Designing a minibinder against a Bacillaceae phage portal protein

This site on a phage portal protein from Bacillaceae poses a mixed chemical problem. Its helices present methionine, leucine and valine side chains right beside aspartates, glutamates and arginines. A binder has to cover the oily surface while leaving the neighbouring charges either in water or with suitable partners.

The target sequence, possibly one domain of the protein: MLRIELLNEKGEKVVYEQDFVSGRKVREALALQDEMDKNENLSEAERLDKMVTFVASVFSDKKVTMDSIYDGTDSRKLMRTIVGIMDIIMGNEEEGLKEVALKAQG

The starting binder, a helical design of 88 residues: NSKDNGKIATLLFQFFQTPKYKELKAEYLKLMLLAKSEKEKEKIRKKYSKKMKKALKDKFPDIEDEEFLNRMLAIVMAVLQDYVELLQ

The two are predicted to dock like this:
Amino acid sequence: MLRIELLNEKGEKVVYEQDFVSGRKVREALALQDEMDKNENLSEAERLDKMVTFVASVFSDKKVTMDSIYDGTDSRKLMRTIVGIMDIIMGNEEEGLKEVALKAQG
Amino acid sequence: NSKDNGKIATLLFQFFQTPKYKELKAEYLKLMLLAKSEKEKEKIRKKYSKKMKKALKDKFPDIEDEEFLNRMLAIVMAVLQDYVELLQ
Repeated sequence: MLRIELLNEKGEKVVYEQDFVSGRKVREALALQDEMDKNENLSEAERLDKMVTFVASVFSDKKVTMDSIYDGTDSRKLMRTIVGIMDIIMGNEEEGLKEVALKAQG
Repeated sequence: NSKDNGKIATLLFQFFQTPKYKELKAEYLKLMLLAKSEKEKEKIRKKYSKKMKKALKDKFPDIEDEEFLNRMLAIVMAVLQDYVELLQ
């Protein structure tokens, strides 16, 4: 369900999808949160780099990297993109939401 | 302005794990998927933008910068809009 759209070096839009996110990645996200909560010495850039690096690591395609996210994401969409992916990783179950929507319709 | 992006990402990651965010998210998505007109959707967006801002203030009472809070809120509501589009 994870999806990221990046402009490549040729200016083409490429979509990367990731169906599987391991429990190890969830554990890594929790560890990252703990690190960022406890370490008041991290700069704004360091915090963002850690988040973007982690987001990139969730995708199996090696073309998704910290650099390709920074370079290929519209600056106005960067925050919603990385924050949205983190929300999904932390177990906001899309399948449960679809089930709720279907029941409400019918 | 991007100078606060690291702090905003950190705080929103904390906020997304709160029961209140999860409650408001589920309510918002359900209502948006059931809404039958753009007029209804706009009323839901306005109602839940206010509720979400209150939830942000309740979680982070030490944040006094209103523009910072509004930026956090805009990102949250944008994330929710992306969910609405994905589920349709």

All structures and outcomes here are computed predictions, with no experimental measurement behind them. Each design edits the parent, meaning the best binder so far, and is compared with it.

Design 1. Tyr83 to Leu, in binder helix 4, leaves predicted binding about the same. The tyrosine hydrogen-bonds to target Asp87 and rests against both it and Ile88, whereas leucine keeps only the Ile88 contact. The hydrogen bond appears dispensable, but the edit is not kept.

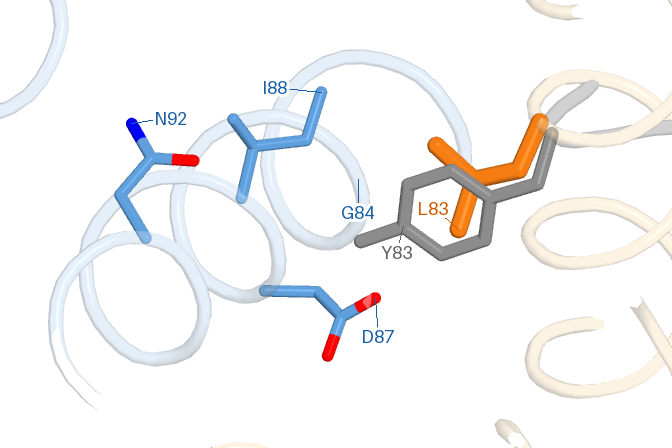
Tyr83 to Leu near target Asp87 and Ile88, with the old side chain gray, the new one orange and target residues blue. Here and below, any dashes link polar atoms that lie close in one sampled model; the text counts only contacts that most of the models share.

Design 2. Gly6 to Tyr, in helix 1, is far inferior by the score. The glycine makes a backbone hydrogen bond to target Glu44; with tyrosine, the binder cannot be placed reliably. So close a backbone approach probably leaves no room for a ring.

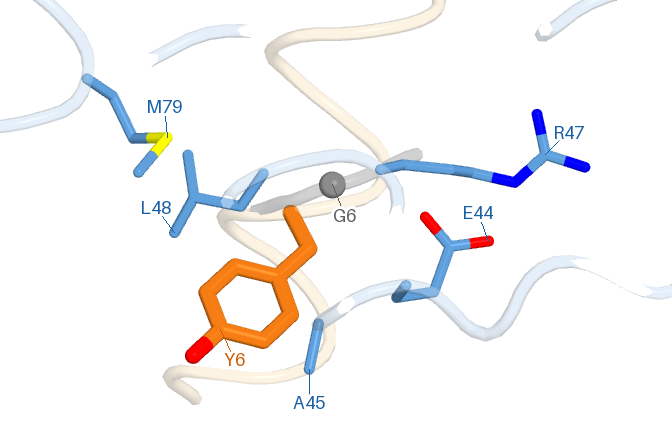
Gly6 to Tyr beside target Glu44, Arg47 and Leu48.

Design 3. With Ala9 to Gln, also in helix 1, the modelled interaction gets much weaker. Alanine's methyl group sits against target Met51, and the glutamine version finds no dependable binding arrangement. A longer, polar side chain likely fits poorly in this nonpolar spot.

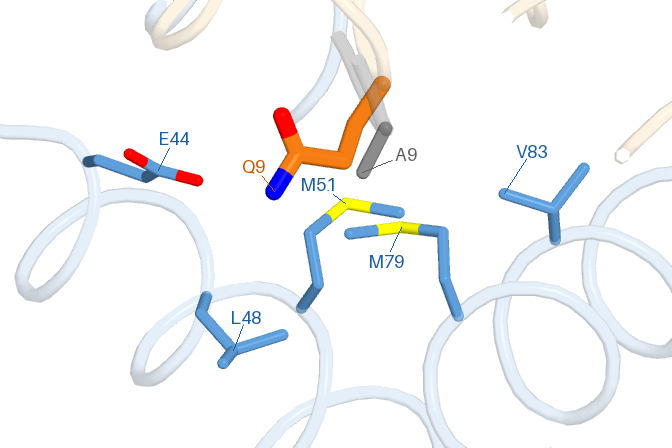
Ala9 to Gln among target Leu48, Met51 and Met79.

Design 4. Asp4 to Thr in a loop, Phe16 to Tyr in helix 1 and Asp82 to Glu in helix 4 together make predicted binding far weaker. In the parent, these residues respectively lie near target Glu44, touch Val83 and Asp87, and form a salt bridge with Arg80. The new complex is too uncertain to interpret, and no single edit can be blamed.

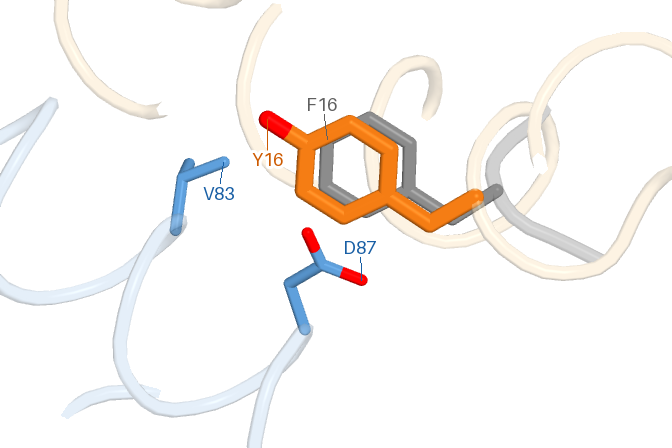
Phe16 to Tyr with target Val83 and Asp87.

Design 5. Phe16 to Leu alone is far superior by the score and becomes the parent. Leucine preserves the contacts with target Val83 and Asp87 and adds Met86. Its branched side chain may settle against this helix more easily than a flat ring does.

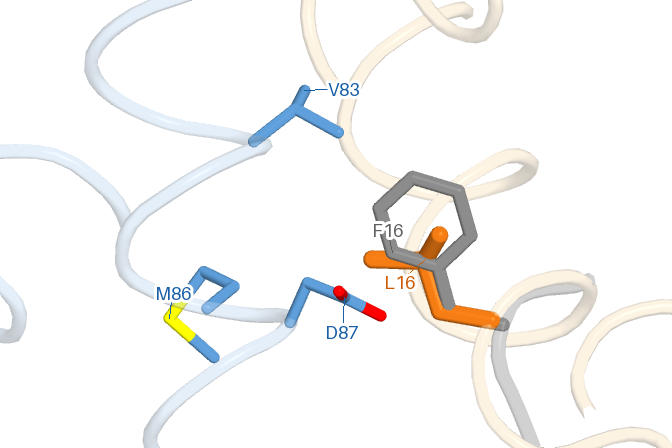
Phe16 to Leu with target Val83, Met86 and Asp87.

Design 6. Phe13 to Leu, one helical turn away, makes the modelled interaction stronger and is carried forward. Leucine retains target Gln33, Met51 and Met86 but gives up Ala29 and Met90. Binder Asn5 and Thr10 gain hydrogen bonds to target Glu44 and Arg47, suggesting that the smaller residue lets helix 1 seat better.

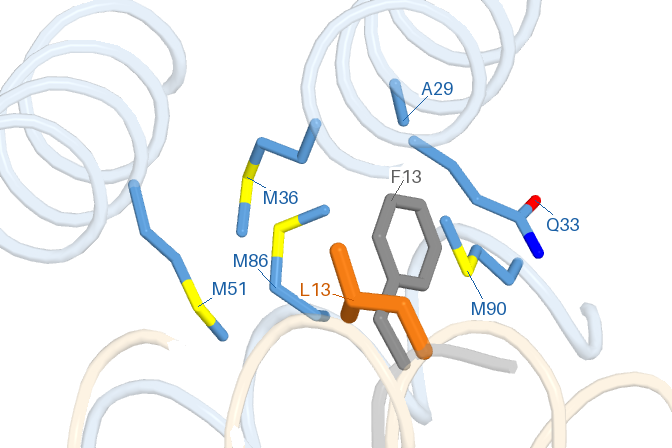
Phe13 to Leu among target Gln33, Met51 and Met86.

Design 7. Leu87 to Tyr, at the end of helix 4, is level with the parent by the score and is set aside. Contact moves from target Leu97 to Lys98 and Ala101, apparently an even trade.

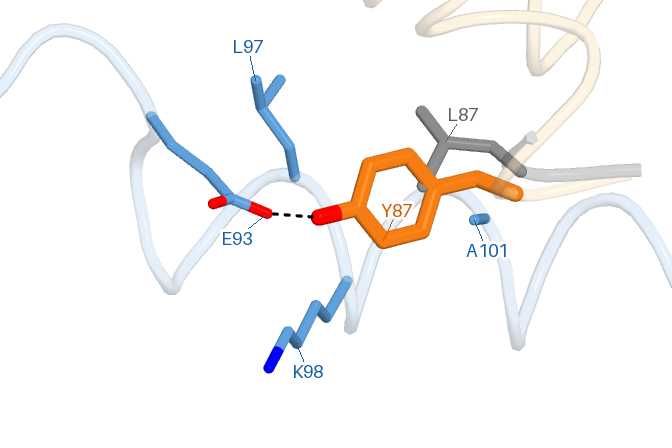
Leu87 to Tyr near target Leu97, Lys98 and Ala101.

Design 8. Predicted binding is weaker with Asp4 to Glu in the loop and Thr10 to Val in helix 1. The acid at position 4 now only grazes target Glu44. Valine still touches target Met36 but lacks the hydroxyl that bonds to Arg47, a plausible cause of the decline, although the edits are not separated.

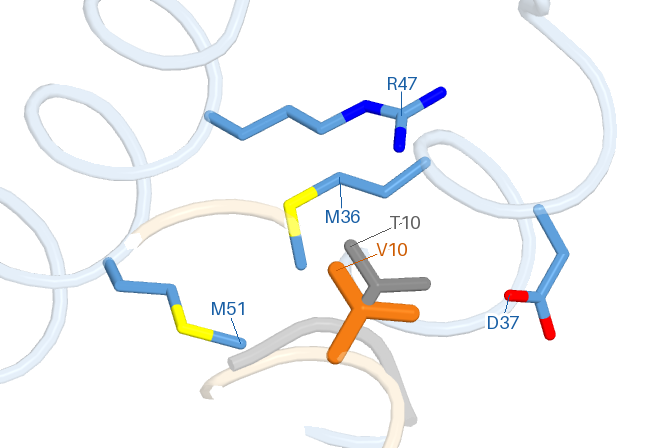
Thr10 to Val beside target Met36, Asp37 and Arg47.

Design 9. Lys30 to Arg, in helix 2, leaves the modelled interaction essentially unchanged, so the parent stays. Lysine just brushes target Val100 and arginine has no lasting partner, as might be expected at the edge of an interface.

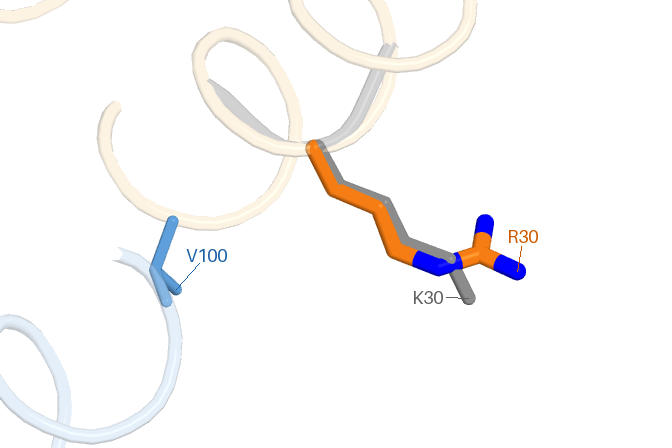
Lys30 to Arg near target Val100.

Design 10. Leu34 to Lys, further along helix 2, makes little difference to predicted binding and is not kept. The contact with target Ala104 disappears without replacement, so it seems to contribute little.

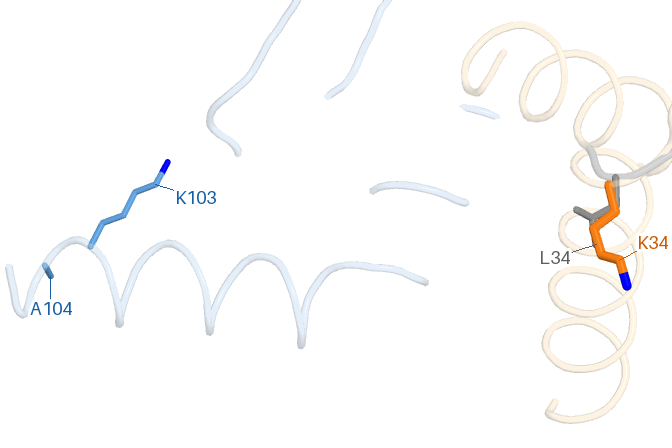
Leu34 to Lys near target Lys103 and Ala104.

Design 11. Combining Thr10 to Gln with Tyr83 to Arg is superior by the score, and both edits enter the parent. Glutamine keeps the contact with target Met36 and the hydrogen bond to Arg47 while adding one to Asp37. An amide both donates and accepts hydrogen bonds, which suits these oppositely charged neighbours. Arginine loses tyrosine's contacts with target Asp87, Ile88 and Leu97 and scarcely reaches Glu94. The contacts point toward position 10, but neither edit is tested alone.

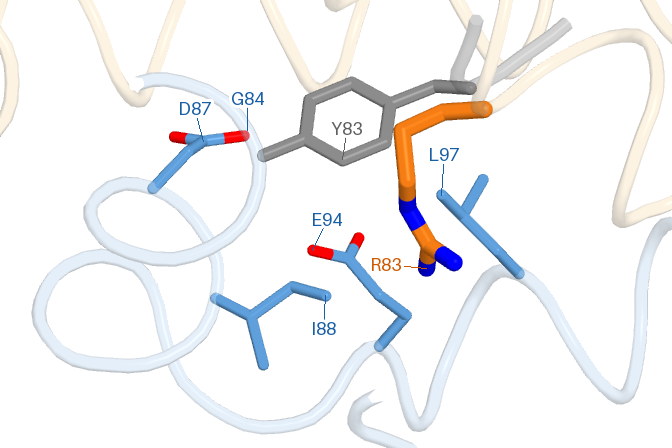
Tyr83 to Arg with target Asp87, Ile88 and Glu94.

Design 12. After Asp62 to Glu, in a loop, predicted binding is much as before and the parent stands. Neither acid makes a persistent contact with the target.

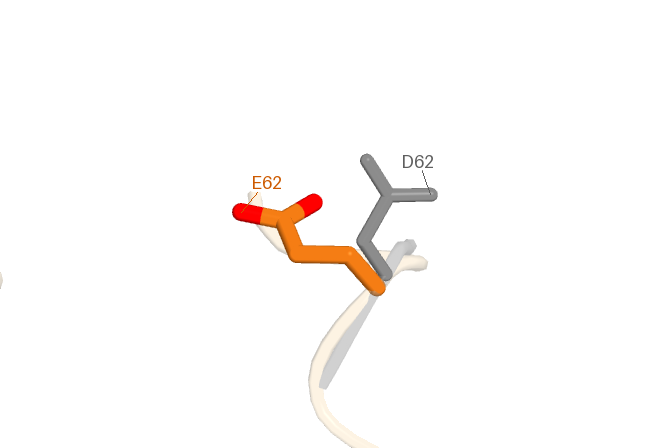
Asp62 to Glu, with no target residue close enough to draw.

Design 13. The modelled interaction gets weaker with Leu13 to Thr in helix 1 and Lys25 to Tyr in helix 2. Threonine touches target Gln33 instead of Met51, Met86 and Met90. Tyrosine reaches target Asn92 and Leu97 but forfeits salt bridges to Asp87 and Glu94. Lost hydrophobic packing, lost charge pairing or both could be responsible.

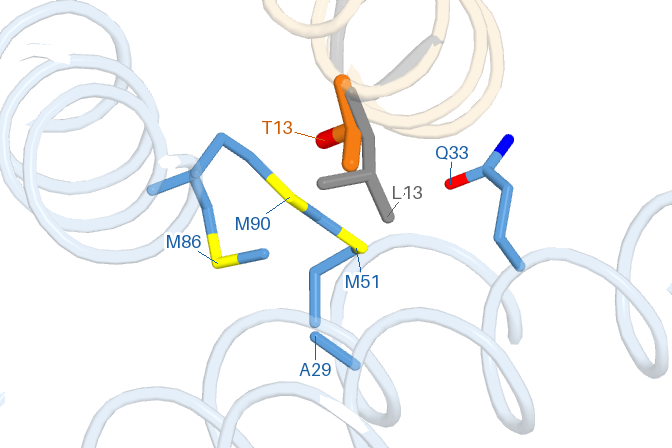
Leu13 to Thr among target Gln33, Met51, Met86 and Met90.

Design 14. Asn1 to Ser at the chain's start, Gln14 to Lys in helix 1 and Leu34 to Ala in helix 2 give stronger predicted binding, and all are retained. Lysine stays against target Gln33 and replaces a hydrogen bond to Asp37 with a salt bridge, while binder Arg83 gains one with target Asp87. Neither the serine nor the alanine engages the target steadily. The new charge pairs may explain the gain, though no edit is isolated.

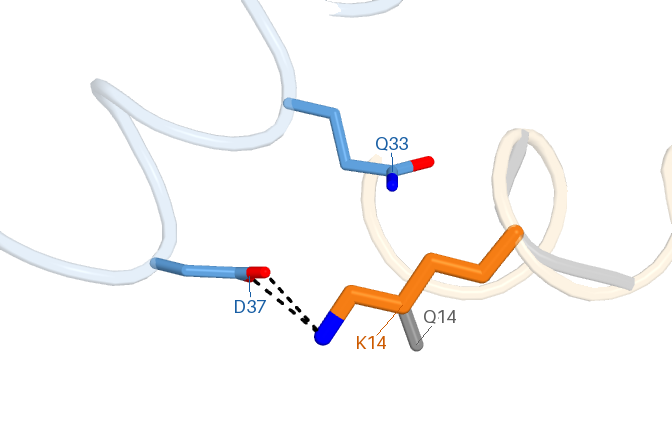
Gln14 to Lys beside target Gln33 and Asp37.

Design 15. Val79 to Lys, in helix 4, is far inferior by the score. Lysine keeps valine's contacts with target Arg80, Val83, Gly84 and Asp87 and forms a salt bridge to Asp87, but binder Arg83 loses its own. Fitting a long, charged side chain against this helix probably costs more than the substitute bridge returns.

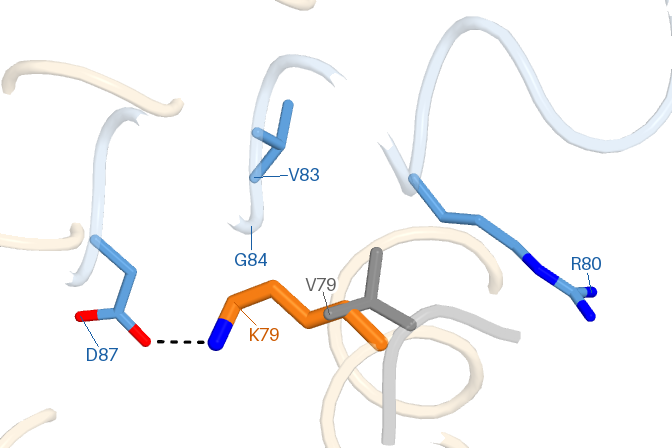
Val79 to Lys with target Arg80, Val83, Gly84 and Asp87.

Design 16. With Lys3 to Gly in the opening loop, Lys14 to Leu and Val79 to Lys, predicted binding is much weaker. Position 3 remains marginal, and leucine cannot pair with target Asp37. Binder Lys79 bridges to target Asp87 and Glu93 but leaves Arg80 and Val83. That edit alone causes a large drop, so the cost of the others is unclear.

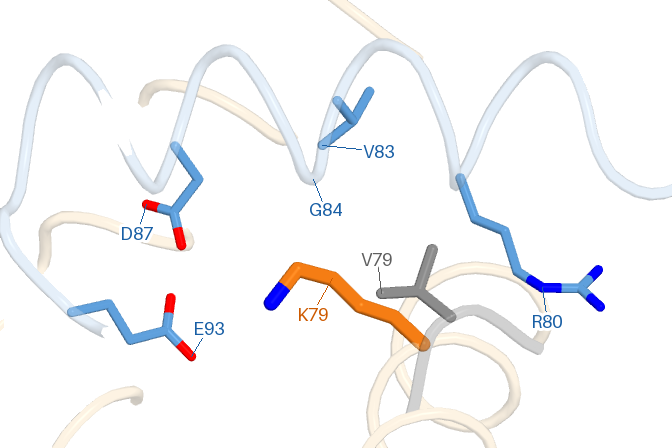
Val79 to Lys with target Gly84, Asp87 and Glu93.

Design 17. Gln17 to Trp in helix 1, with Tyr21 to Lys and Lys22 to Tyr in helix 2, makes the modelled interaction weaker. Tryptophan exchanges a hydrogen bond to target Gln33 for contact with Val26 and Leu30. Position 21 swaps its hydrogen bond and packing with target Asp87 for a salt bridge, and position 22 loses its bridge to target Glu94. The additions apparently fail to repay the losses, though each edit's share is unknown.

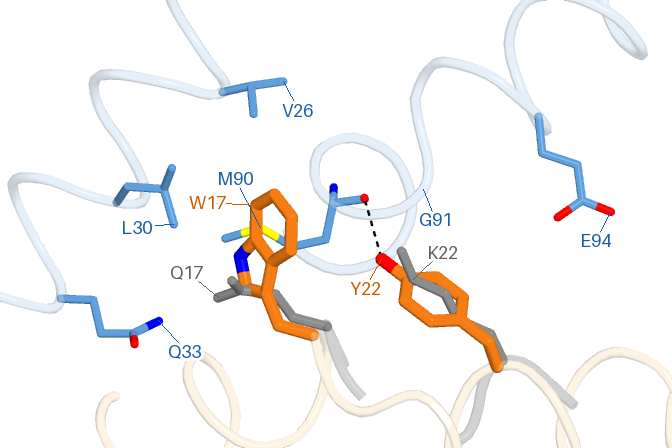
Gln17 to Trp and Lys22 to Tyr near target Leu30, Gln33, Met90 and Glu94.

Design 18. Val79 to Ala roughly ties with the parent by the score and is not adopted. Alanine touches only target Val83, giving up Arg80, Gly84 and Asp87. Set beside the lysine result, this suggests that staying compact and uncharged matters more here than making every contact.

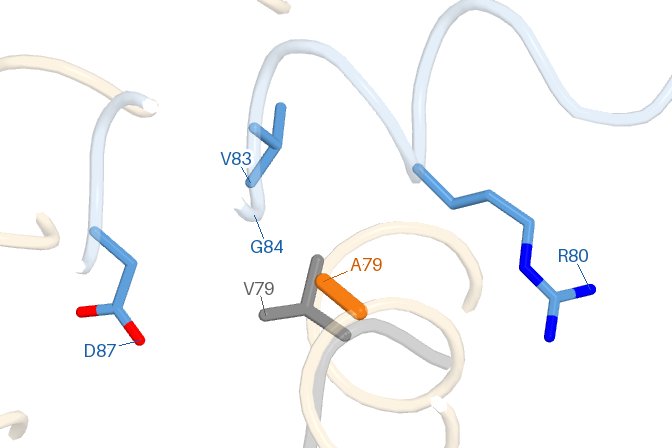
Val79 to Ala with target Arg80, Val83, Gly84 and Asp87.

Design 19. Lys7 to Arg in helix 1, Asp58 to Glu in helix 3 and Glu64 to Lys in a loop leave predicted binding about the same, and none is kept. Position 7 retains its backbone hydrogen bond to target Glu44 and no longer sits close to the like-charged Arg47, with no evident benefit. The other two positions have no stable target partner before or after.

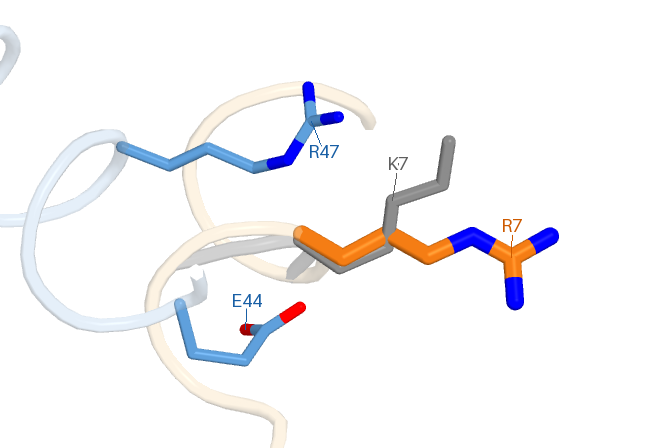
Lys7 to Arg near target Glu44 and Arg47.

The best binder overall is design 14, whose predicted binding is far stronger than the starting binder's and whose interface is modelled with confidence. It carries Asn1 to Ser, Thr10 to Gln, Phe13 to Leu, Gln14 to Lys, Phe16 to Leu, Leu34 to Ala and Tyr83 to Arg.

Its sequence: SSKDNGKIAQLLLKFLQTPKYKELKAEYLKLMLAAKSEKEKEKIRKKYSKKMKKALKDKFPDIEDEEFLNRMLAIVMAVLQDRVELLQ

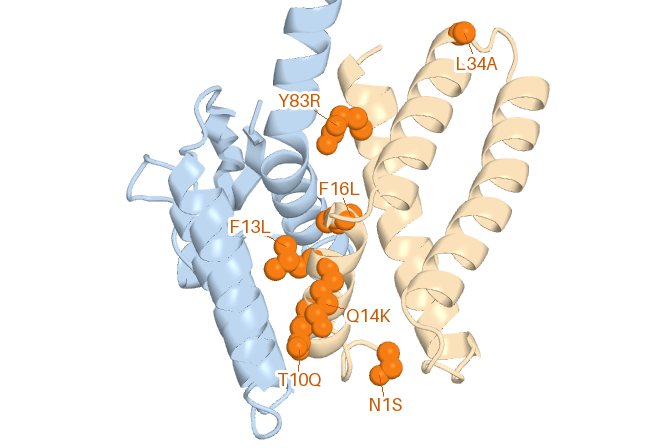
The final complex, with the target pale blue, the binder pale orange and side chains that differ from the start as orange spheres.

Against this target, the predictions favor an interface carried by binder helix 1, with small residues at positions 6 and 9 and leucine at 13 and 16 facing the methionine-rich surface. The leucines have the clearest support, since each improves the design by itself. Evidence from combined edits favors glutamine at 10, bonding to target Asp37 and Arg47, and lysine at 14, pairing with Asp37.

Around that core, the predictions favor a compact nonpolar residue at binder position 79 and, more tentatively, keeping binder Gln17, Tyr21, Lys22 and Lys25 as polar partners for target Gln33, Asp87 and Glu94. Binder Asp82 and Arg83 pair with target Arg80 and Asp87, though neither is shown to be essential, and positions 30, 34, 62 and 87 tolerate the edits tried. The predictions argue most clearly against bulk at 6, a long polar side chain at 9 and lysine at 79, even when that lysine forms a salt bridge.